Target, a tellurite resistance protein from Oscillatoriales: MSKYDKLFKTYAKSTEKLTPVEALFAITLIVVYADGQMSEQQSELLHELMASGAMIGYVEEDIYKISAKVDKIWDRQGTSALFNAAIEALPDDMVEDAFAVAATFAIVDGKVTPEESVYLEKLAQALKIPAETAPRLIAEAWDNYRRSE

Starting minibinder, 75 residues: SELSRNDRLVLAEVRRRVEEDPEGLVADLERDVASDNPSKQFMAKLKALLFVENAEGLGPAALAYRDEALAILRQ

A model of the two together, with the target as the first chain:
Amino acid sequence: MSKYDKLFKTYAKSTEKLTPVEALFAITLIVVYADGQMSEQQSELLHELMASGAMIGYVEEDIYKISAKVDKIWDRQGTSALFNAAIEALPDDMVEDAFAVAATFAIVDGKVTPEESVYLEKLAQALKIPAETAPRLIAEAWDNYRRSE
Amino acid sequence: SELSRNDRLVLAEVRRRVEEDPEGLVADLERDVASDNPSKQFMAKLKALLFVENAEGLGPAALAYRDEALAILRQ
Repeated sequence: MSKYDKLFKTYAKSTEKLTPVEALFAITLIVVYADGQMSEQQSELLHELMASGAMIGYVEEDIYKISAKVDKIWDRQGTSALFNAAIEALPDDMVEDAFAVAATFAIVDGKVTPEESVYLEKLAQALKIPAETAPRLIAEAWDNYRRSE
Repeated sequence: SELSRNDRLVLAEVRRRVEEDPEGLVADLERDVASDNPSKQFMAKLKALLFVENAEGLGPAALAYRDEALAILRQ
């Protein structure tokens, strides 16, 4: 059984409640779980997003508190529980931006793996993003990547 | 320079660890970057980045471990 079957076939719930920023951080990081190792490009992008405040509300929250909480849930309750907690915590007005950030993070290496593609599809479904909107957001992420190449 | 608020917090912790136990800091970073938990990987890489970029200002102990921190950053 692949390590992704637990994410999509079990609906484990976390006993921890997340803030919107913690939810966005978790959604972004789960992209890396698909590959097992965060690339240098992904690490640099995440650092830039956190440093610039481009993650909504992030600039006022302590990175150690966000990371420690996500670490604890991941280690103790698993990826599915973390994912579900993040979906529950993300405000409706953040869902398209959260998806766009996840898509950008997935493509920063110049390609999207099959596992990342499955994750983005499931994320769009969980966030209730309309079927025609998710491909547009992904295409916009690719256009932005190509212009920065 | 242009360190963000969070970069300043992380660098302060790196500075504290360098003064207390720089070998222990590097060992912790090596362990965490090898973890399959992406939050641990990210925090280790961020600490390594700030260590490398600020090694001169962190003093001779930091300079002695700069190559190890660079290797962690580039894993």

The site spanned several target helices and their connecting loops. It combined hydrophobic residues such as F25, L29, M38 and I63 with the rings of H47, Y64 and W74 and the acidic side chains of E40, E44, D71 and D75. The binder met it mainly through helix 3, with helix 1 also touching target H47, I63 and Y64. All structures and binding effects here were computed, and none was tested by experiment. Every swap refers to a binder position.

## Design 1: D7K/M43S

Binder D7 hydrogen-bonded to target H47, while binder M43 lay against target I63 and Y64. With D7K/M43S, predicted binding was greatly diminished, and the starting design remained the running best.

The binder could not be placed reliably, so there were no new contacts to read. Reversing the charge beside target H47 or shortening a hydrophobic side chain could each have been responsible.

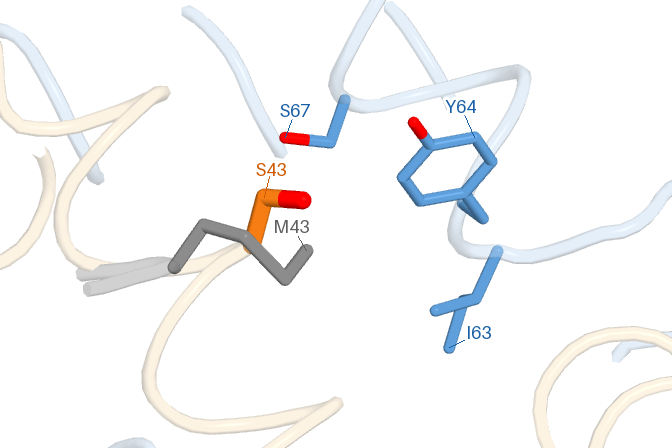
M43S near target I63, Y64 and S67, with the old side chain in gray, the new one in orange and target residues in blue. These views use one predicted model apiece and draw its polar contacts as dashes; the text goes by what most predictions agree on, which may be fewer bonds.

## Design 2: P38W/F42N

In helix 3, binder P38 touched target L29, V32, Y33 and W74, and binder F42 sat among target F25, M38, L46, H47, M50 and I63. The predicted consequence of P38W/F42N was much weaker binding.

No dependable bound arrangement emerged. Tryptophan may have been too large for the proline's space, and asparagine too polar for the phenylalanine's greasy surroundings, but their effects were not separated.

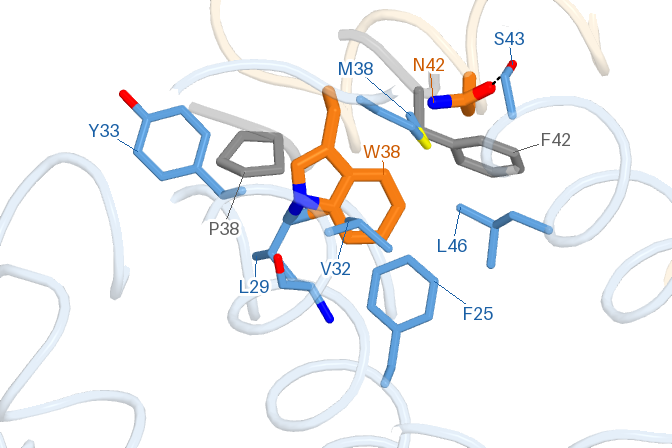
P38W/F42N with target residues including F25, L29, V32, M38 and L46.

## Design 3: L9M/K45V

Binder L9 only grazed target D62 and Y64, whereas binder K45 hydrogen-bonded to the backbone of target M38 and touched target S43. Computed affinity for L9M/K45V showed a steep decline from the running best.

The methionine reached target Y64, and the valine still touched target S43. Valine's side chain cannot donate a hydrogen bond, so losing the link to the target backbone was a plausible cause, though neither swap was tried alone.

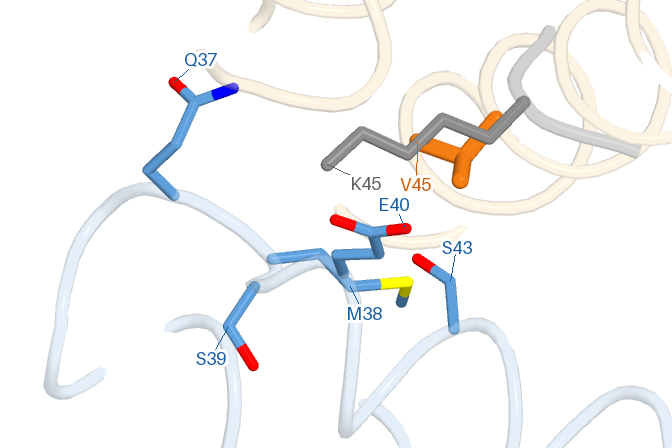
K45V beside target Q37, M38, S39, E40 and S43.

## Design 4: N6K

Binder N6, in helix 1, rested on target I63 and hydrogen-bonded to its backbone. In the N6K mutant, modelled binding to the target was diminished.

The lysine touched target A51, E60 and I63 and made a backbone hydrogen bond with E60. The bond to I63 disappeared, as did the contact between binder S4 and target A51. The compact amide probably suited this backbone better than a long, flexible side chain.

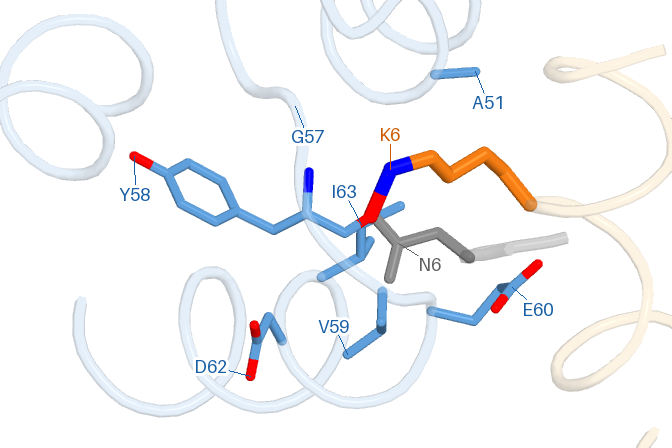
N6K among target residues including A51, E60, D62 and I63.

## Design 5: L46T

Binder L46, in helix 3, leaned on target H47. The expected consequence of L46T was weakened binding.

Threonine scarcely reached the histidine, and binder M43 lost its contact with target I63. A shorter, more polar side chain probably left this surface poorly covered, and threonine also favors helices less than leucine does.

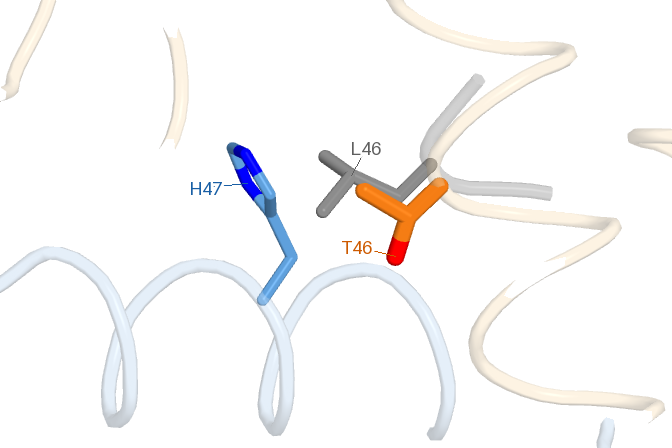
L46T next to target H47.

## Design 6: L46Y

The same binder leucine, resting against target H47, became tyrosine. Predicted affinity for L46Y improved over the starting design, making this the running best.

The tyrosine touched both target H47 and I63. Elsewhere, binder N6 and E13 gained hydrogen bonds to the target's M50 backbone and Y64, respectively, although binder S39 lost one to target S67. The broad aromatic ring likely filled space that leucine and threonine had left open.

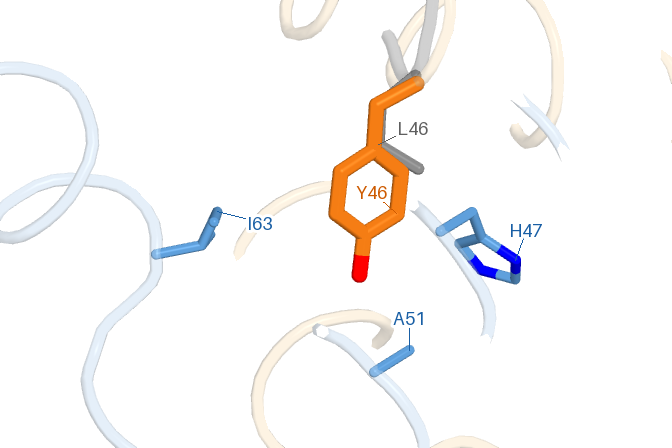
L46Y with target H47, A51 and I63.

## Design 7: M43Y

In the running best, binder M43 nestled against target I63, Y64 and S67. For the M43Y mutant, computed binding was sharply diminished.

The modelling gave no trustworthy placement of the binder. Methionine can bend to follow an uneven surface, and a rigid, bulky ring may not have fitted the same space.

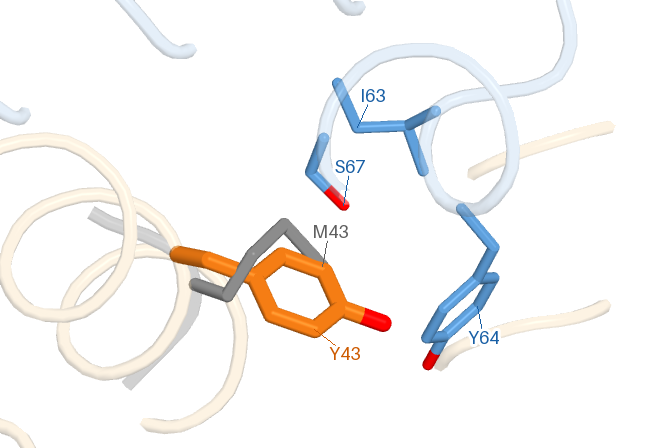
M43Y laid onto the earlier design's pose, beside target I63, Y64 and S67.

## Design 8: L49R/Y65K

Binder L49, in helix 3, touched target H47, while binder Y65, in helix 4, had no lasting target contact. The modelled consequence of L49R/Y65K was strengthened binding, and both swaps joined L46Y in the running best.

The arginine stayed against target H47, reached target E44 and hydrogen-bonded to target S43. The lysine made no steady contact. Arginine's reach and positive charge near an acidic patch offered the likelier explanation, but a contribution from Y65K could not be excluded.

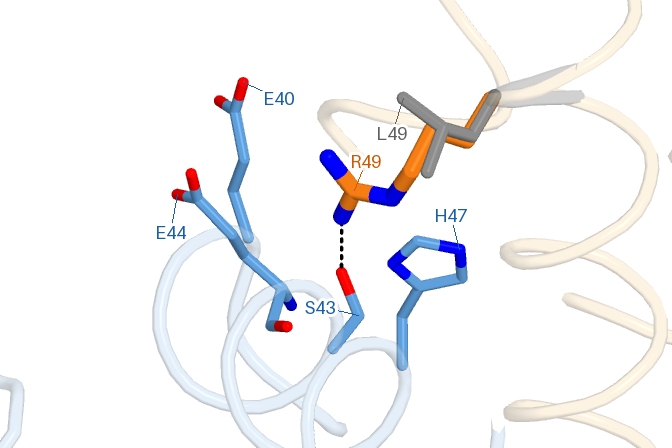
L49R facing target E40, S43, E44 and H47.

## Design 9: S39T

Binder S39, near the start of helix 3, hydrogen-bonded to the backbone of target S67 and touched target D71. Predicted affinity for S39T fell far below that of the running best.

No reliable complex was available to explain the fall. Threonine adds only a methyl group, but branching so near the backbone may have been awkward in this setting.

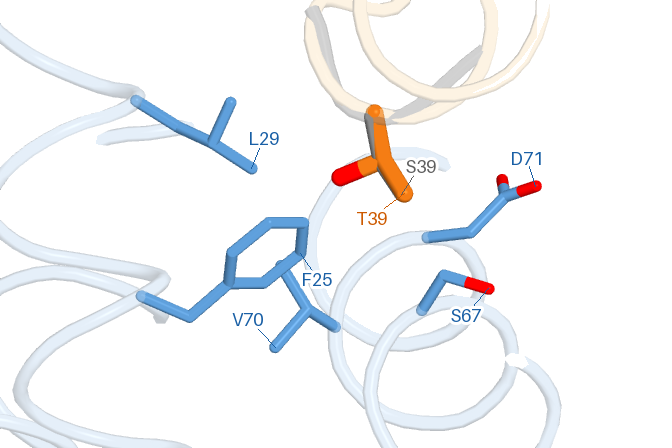
S39T laid onto the earlier design's pose, with target F25, L29, S67, V70 and D71.

## Design 10: S39T/L73V

Binder S39, beside target S67 and D71, was swapped together with binder L73, which only brushed target E40 and S43 from helix 4. With S39T/L73V, modelled binding was greatly diminished.

Neither new side chain held a steady target contact. The binder shifted, and its D7, N37 and P38 lost contacts with target H47, W74 and L29, respectively. S39T alone had already caused a large drop, so it was the likelier cause.

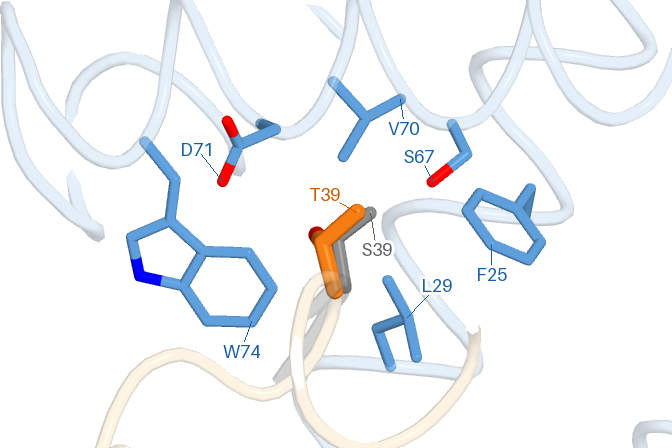
S39T near target residues including S67, V70, D71 and W74.

## Design 11: N37R/S39T

Binder N37, in the loop before helix 3, hydrogen-bonded to target D71 and D75 and touched W74, while binder S39 bonded to the backbone of target S67. The predicted consequence of N37R/S39T was stronger binding, and both swaps entered the running best.

The arginine formed salt bridges with target D71 and D75, which binder K40 gave up. The threonine lay against target V70, D71 and W74 and hydrogen-bonded to D71. Only N37R distinguished this design from design 9, so the arginine may have held the loop in a position that accommodated threonine. Whether it would have done as well beside serine was not tested.

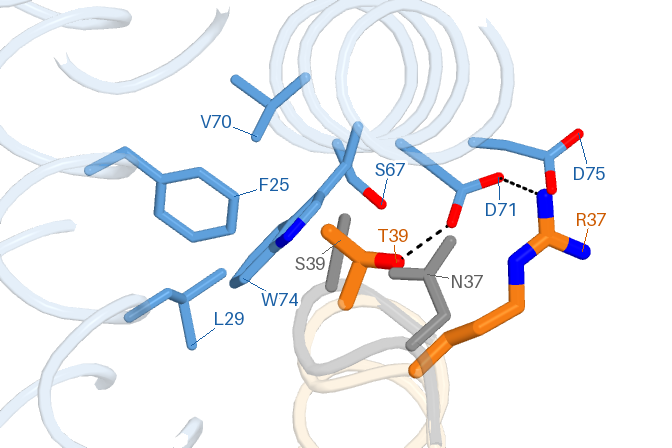
N37R/S39T with target residues including V70, D71, W74 and D75.

## Design 12: T39V/L73R

Binder T39 touched target V70 and W74 and hydrogen-bonded to D71, and binder L73 now rested on target E40. Computed affinity for T39V/L73R showed little departure from the running best, which was retained.

The valine contacted target L29, S67, D71 and W74 without the hydrogen bond. The new arginine formed salt bridges with target E40 and E44, while binder R49 lost its links to target S43 and E44. Gains and losses may have cancelled.

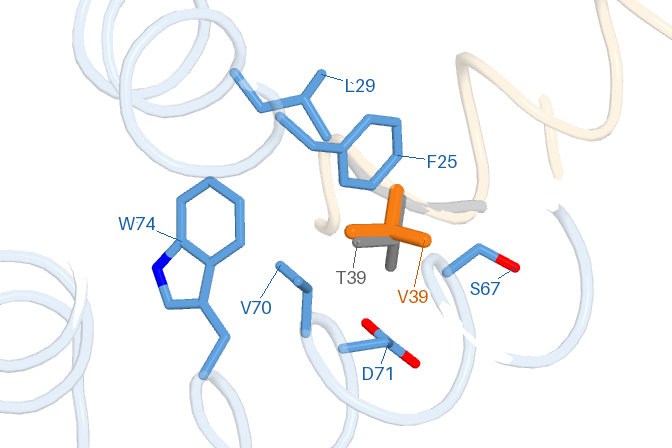
T39V among target F25, L29, S67, V70, D71 and W74.

## Design 13: R49L/L73A

Binder R49 hydrogen-bonded to target S43 and touched E44 and H47, while binder L73 met target E40. In the R49L/L73A mutant, predicted binding was severely diminished.

The leucine kept only target H47, and the alanine hardly reached target E40 and S43. Binder K45 also stopped packing against target M38. The result fitted a useful role for binder R49, although shortening both side chains may have compounded the loss.

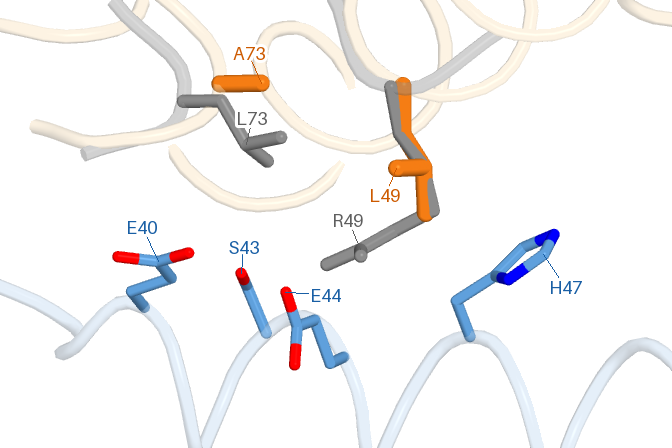
R49L/L73A opposite target E40, S43, E44 and H47.

## Design 14: V10Y/R49K

Binder V10, in helix 1, sat against target Y64, and binder R49 spanned target S43, E44 and H47. The computed consequence of V10Y/R49K was weakened binding.

The tyrosine only skimmed target Y64, and binder N6 traded its bonds to the target backbone for contacts with target D62 and Y64. The lysine retained only target H47. Positive charge alone apparently could not reproduce arginine's contacts, but the disturbance along helix 1 may also have mattered.

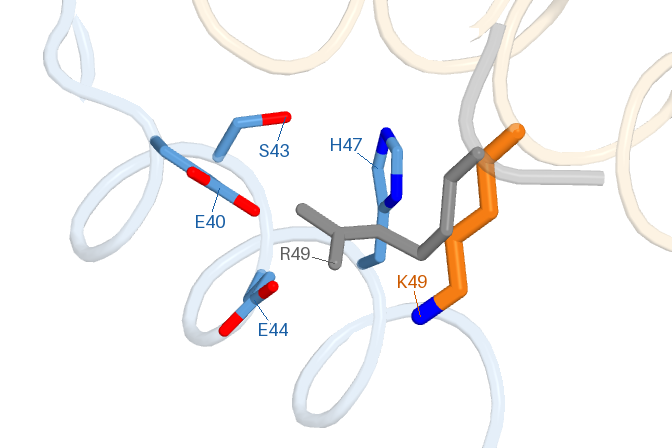
R49K beside target E40, S43, E44 and H47.

## Design 15: Q75I

Q75, the binder's C-terminal residue, made only glancing contact with target Q37, M38 and S39. Expected affinity for Q75I stayed about level with the running best, and the swap was not kept.

The isoleucine settled against target Q37. A small contact at a presumably mobile chain end probably added little.

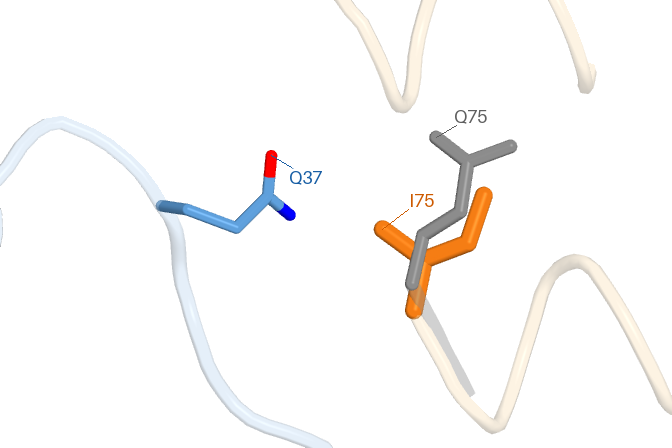
Q75I next to target Q37.

## Design 16: L9K/L73A

Binder L9 touched target D62, and binder L73 touched target E40. With L9K/L73A, predicted binding was roughly preserved, and the running best stood.

The lysine formed a salt bridge with target D62 and touched Y64. The alanine nearly lost target E40, and binder R49 came away from target H47. Either these positions mattered little, or the salt bridge offset the lost packing.

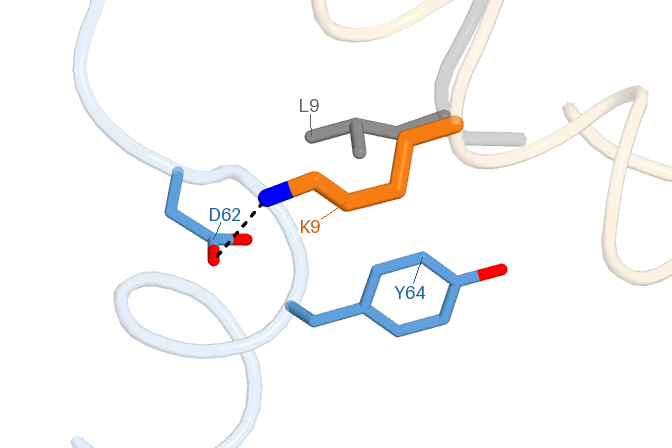
L9K with target D62 and Y64.

## The resulting binder and what the target favored

The overall best was design 11, carrying N37R/S39T/L46Y/L49R/Y65K. It was predicted to bind far better than the starting design, and its interface was modelled with confidence.

Final sequence: SELSRNDRLVLAEVRRRVEEDPEGLVADLERDVASDRPTKQFMAKYKARLFVENAEGLGPAALAKRDEALAILRQ

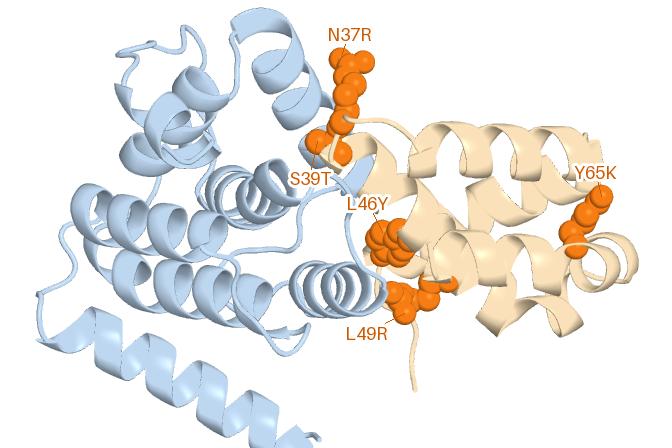
The whole final complex, with the target in pale blue, the binder in pale orange and side chains that differ from the start as orange spheres.

The predictions favored a closely fitted hydrophobic face on binder helix 3: compact P38 against target L29, V32 and W74, aromatic F42 among target F25, M38 and L46, flexible M43 on target I63 and Y64, and Y46 across target H47 and I63. The tyrosine had the cleanest support, having helped as a lone swap.

Around that face, they favored polar side chains with the right reach. Binder R37 paired with target D71 and D75, binder R49 reached target S43 and E44, and binder N6, Q41 and K45 hydrogen-bonded to the target backbone. On helix 1, binder D7 engaged target H47, while binder V10 and E13 covered target Y64. Binder positions 9, 73 and 75 appeared more tolerant, though designs with new contacts there brought no clear gain.

The predictions argued against lysine at binder position 6, tyrosine at 43, threonine at 46, and threonine at 39 without arginine at 37. Less certainly, because the swaps came in pairs, they also argued against adding bulk at 10 or 38, reversing the charge at 7, shrinking 42, 43 or 45, or giving up arginine at 49.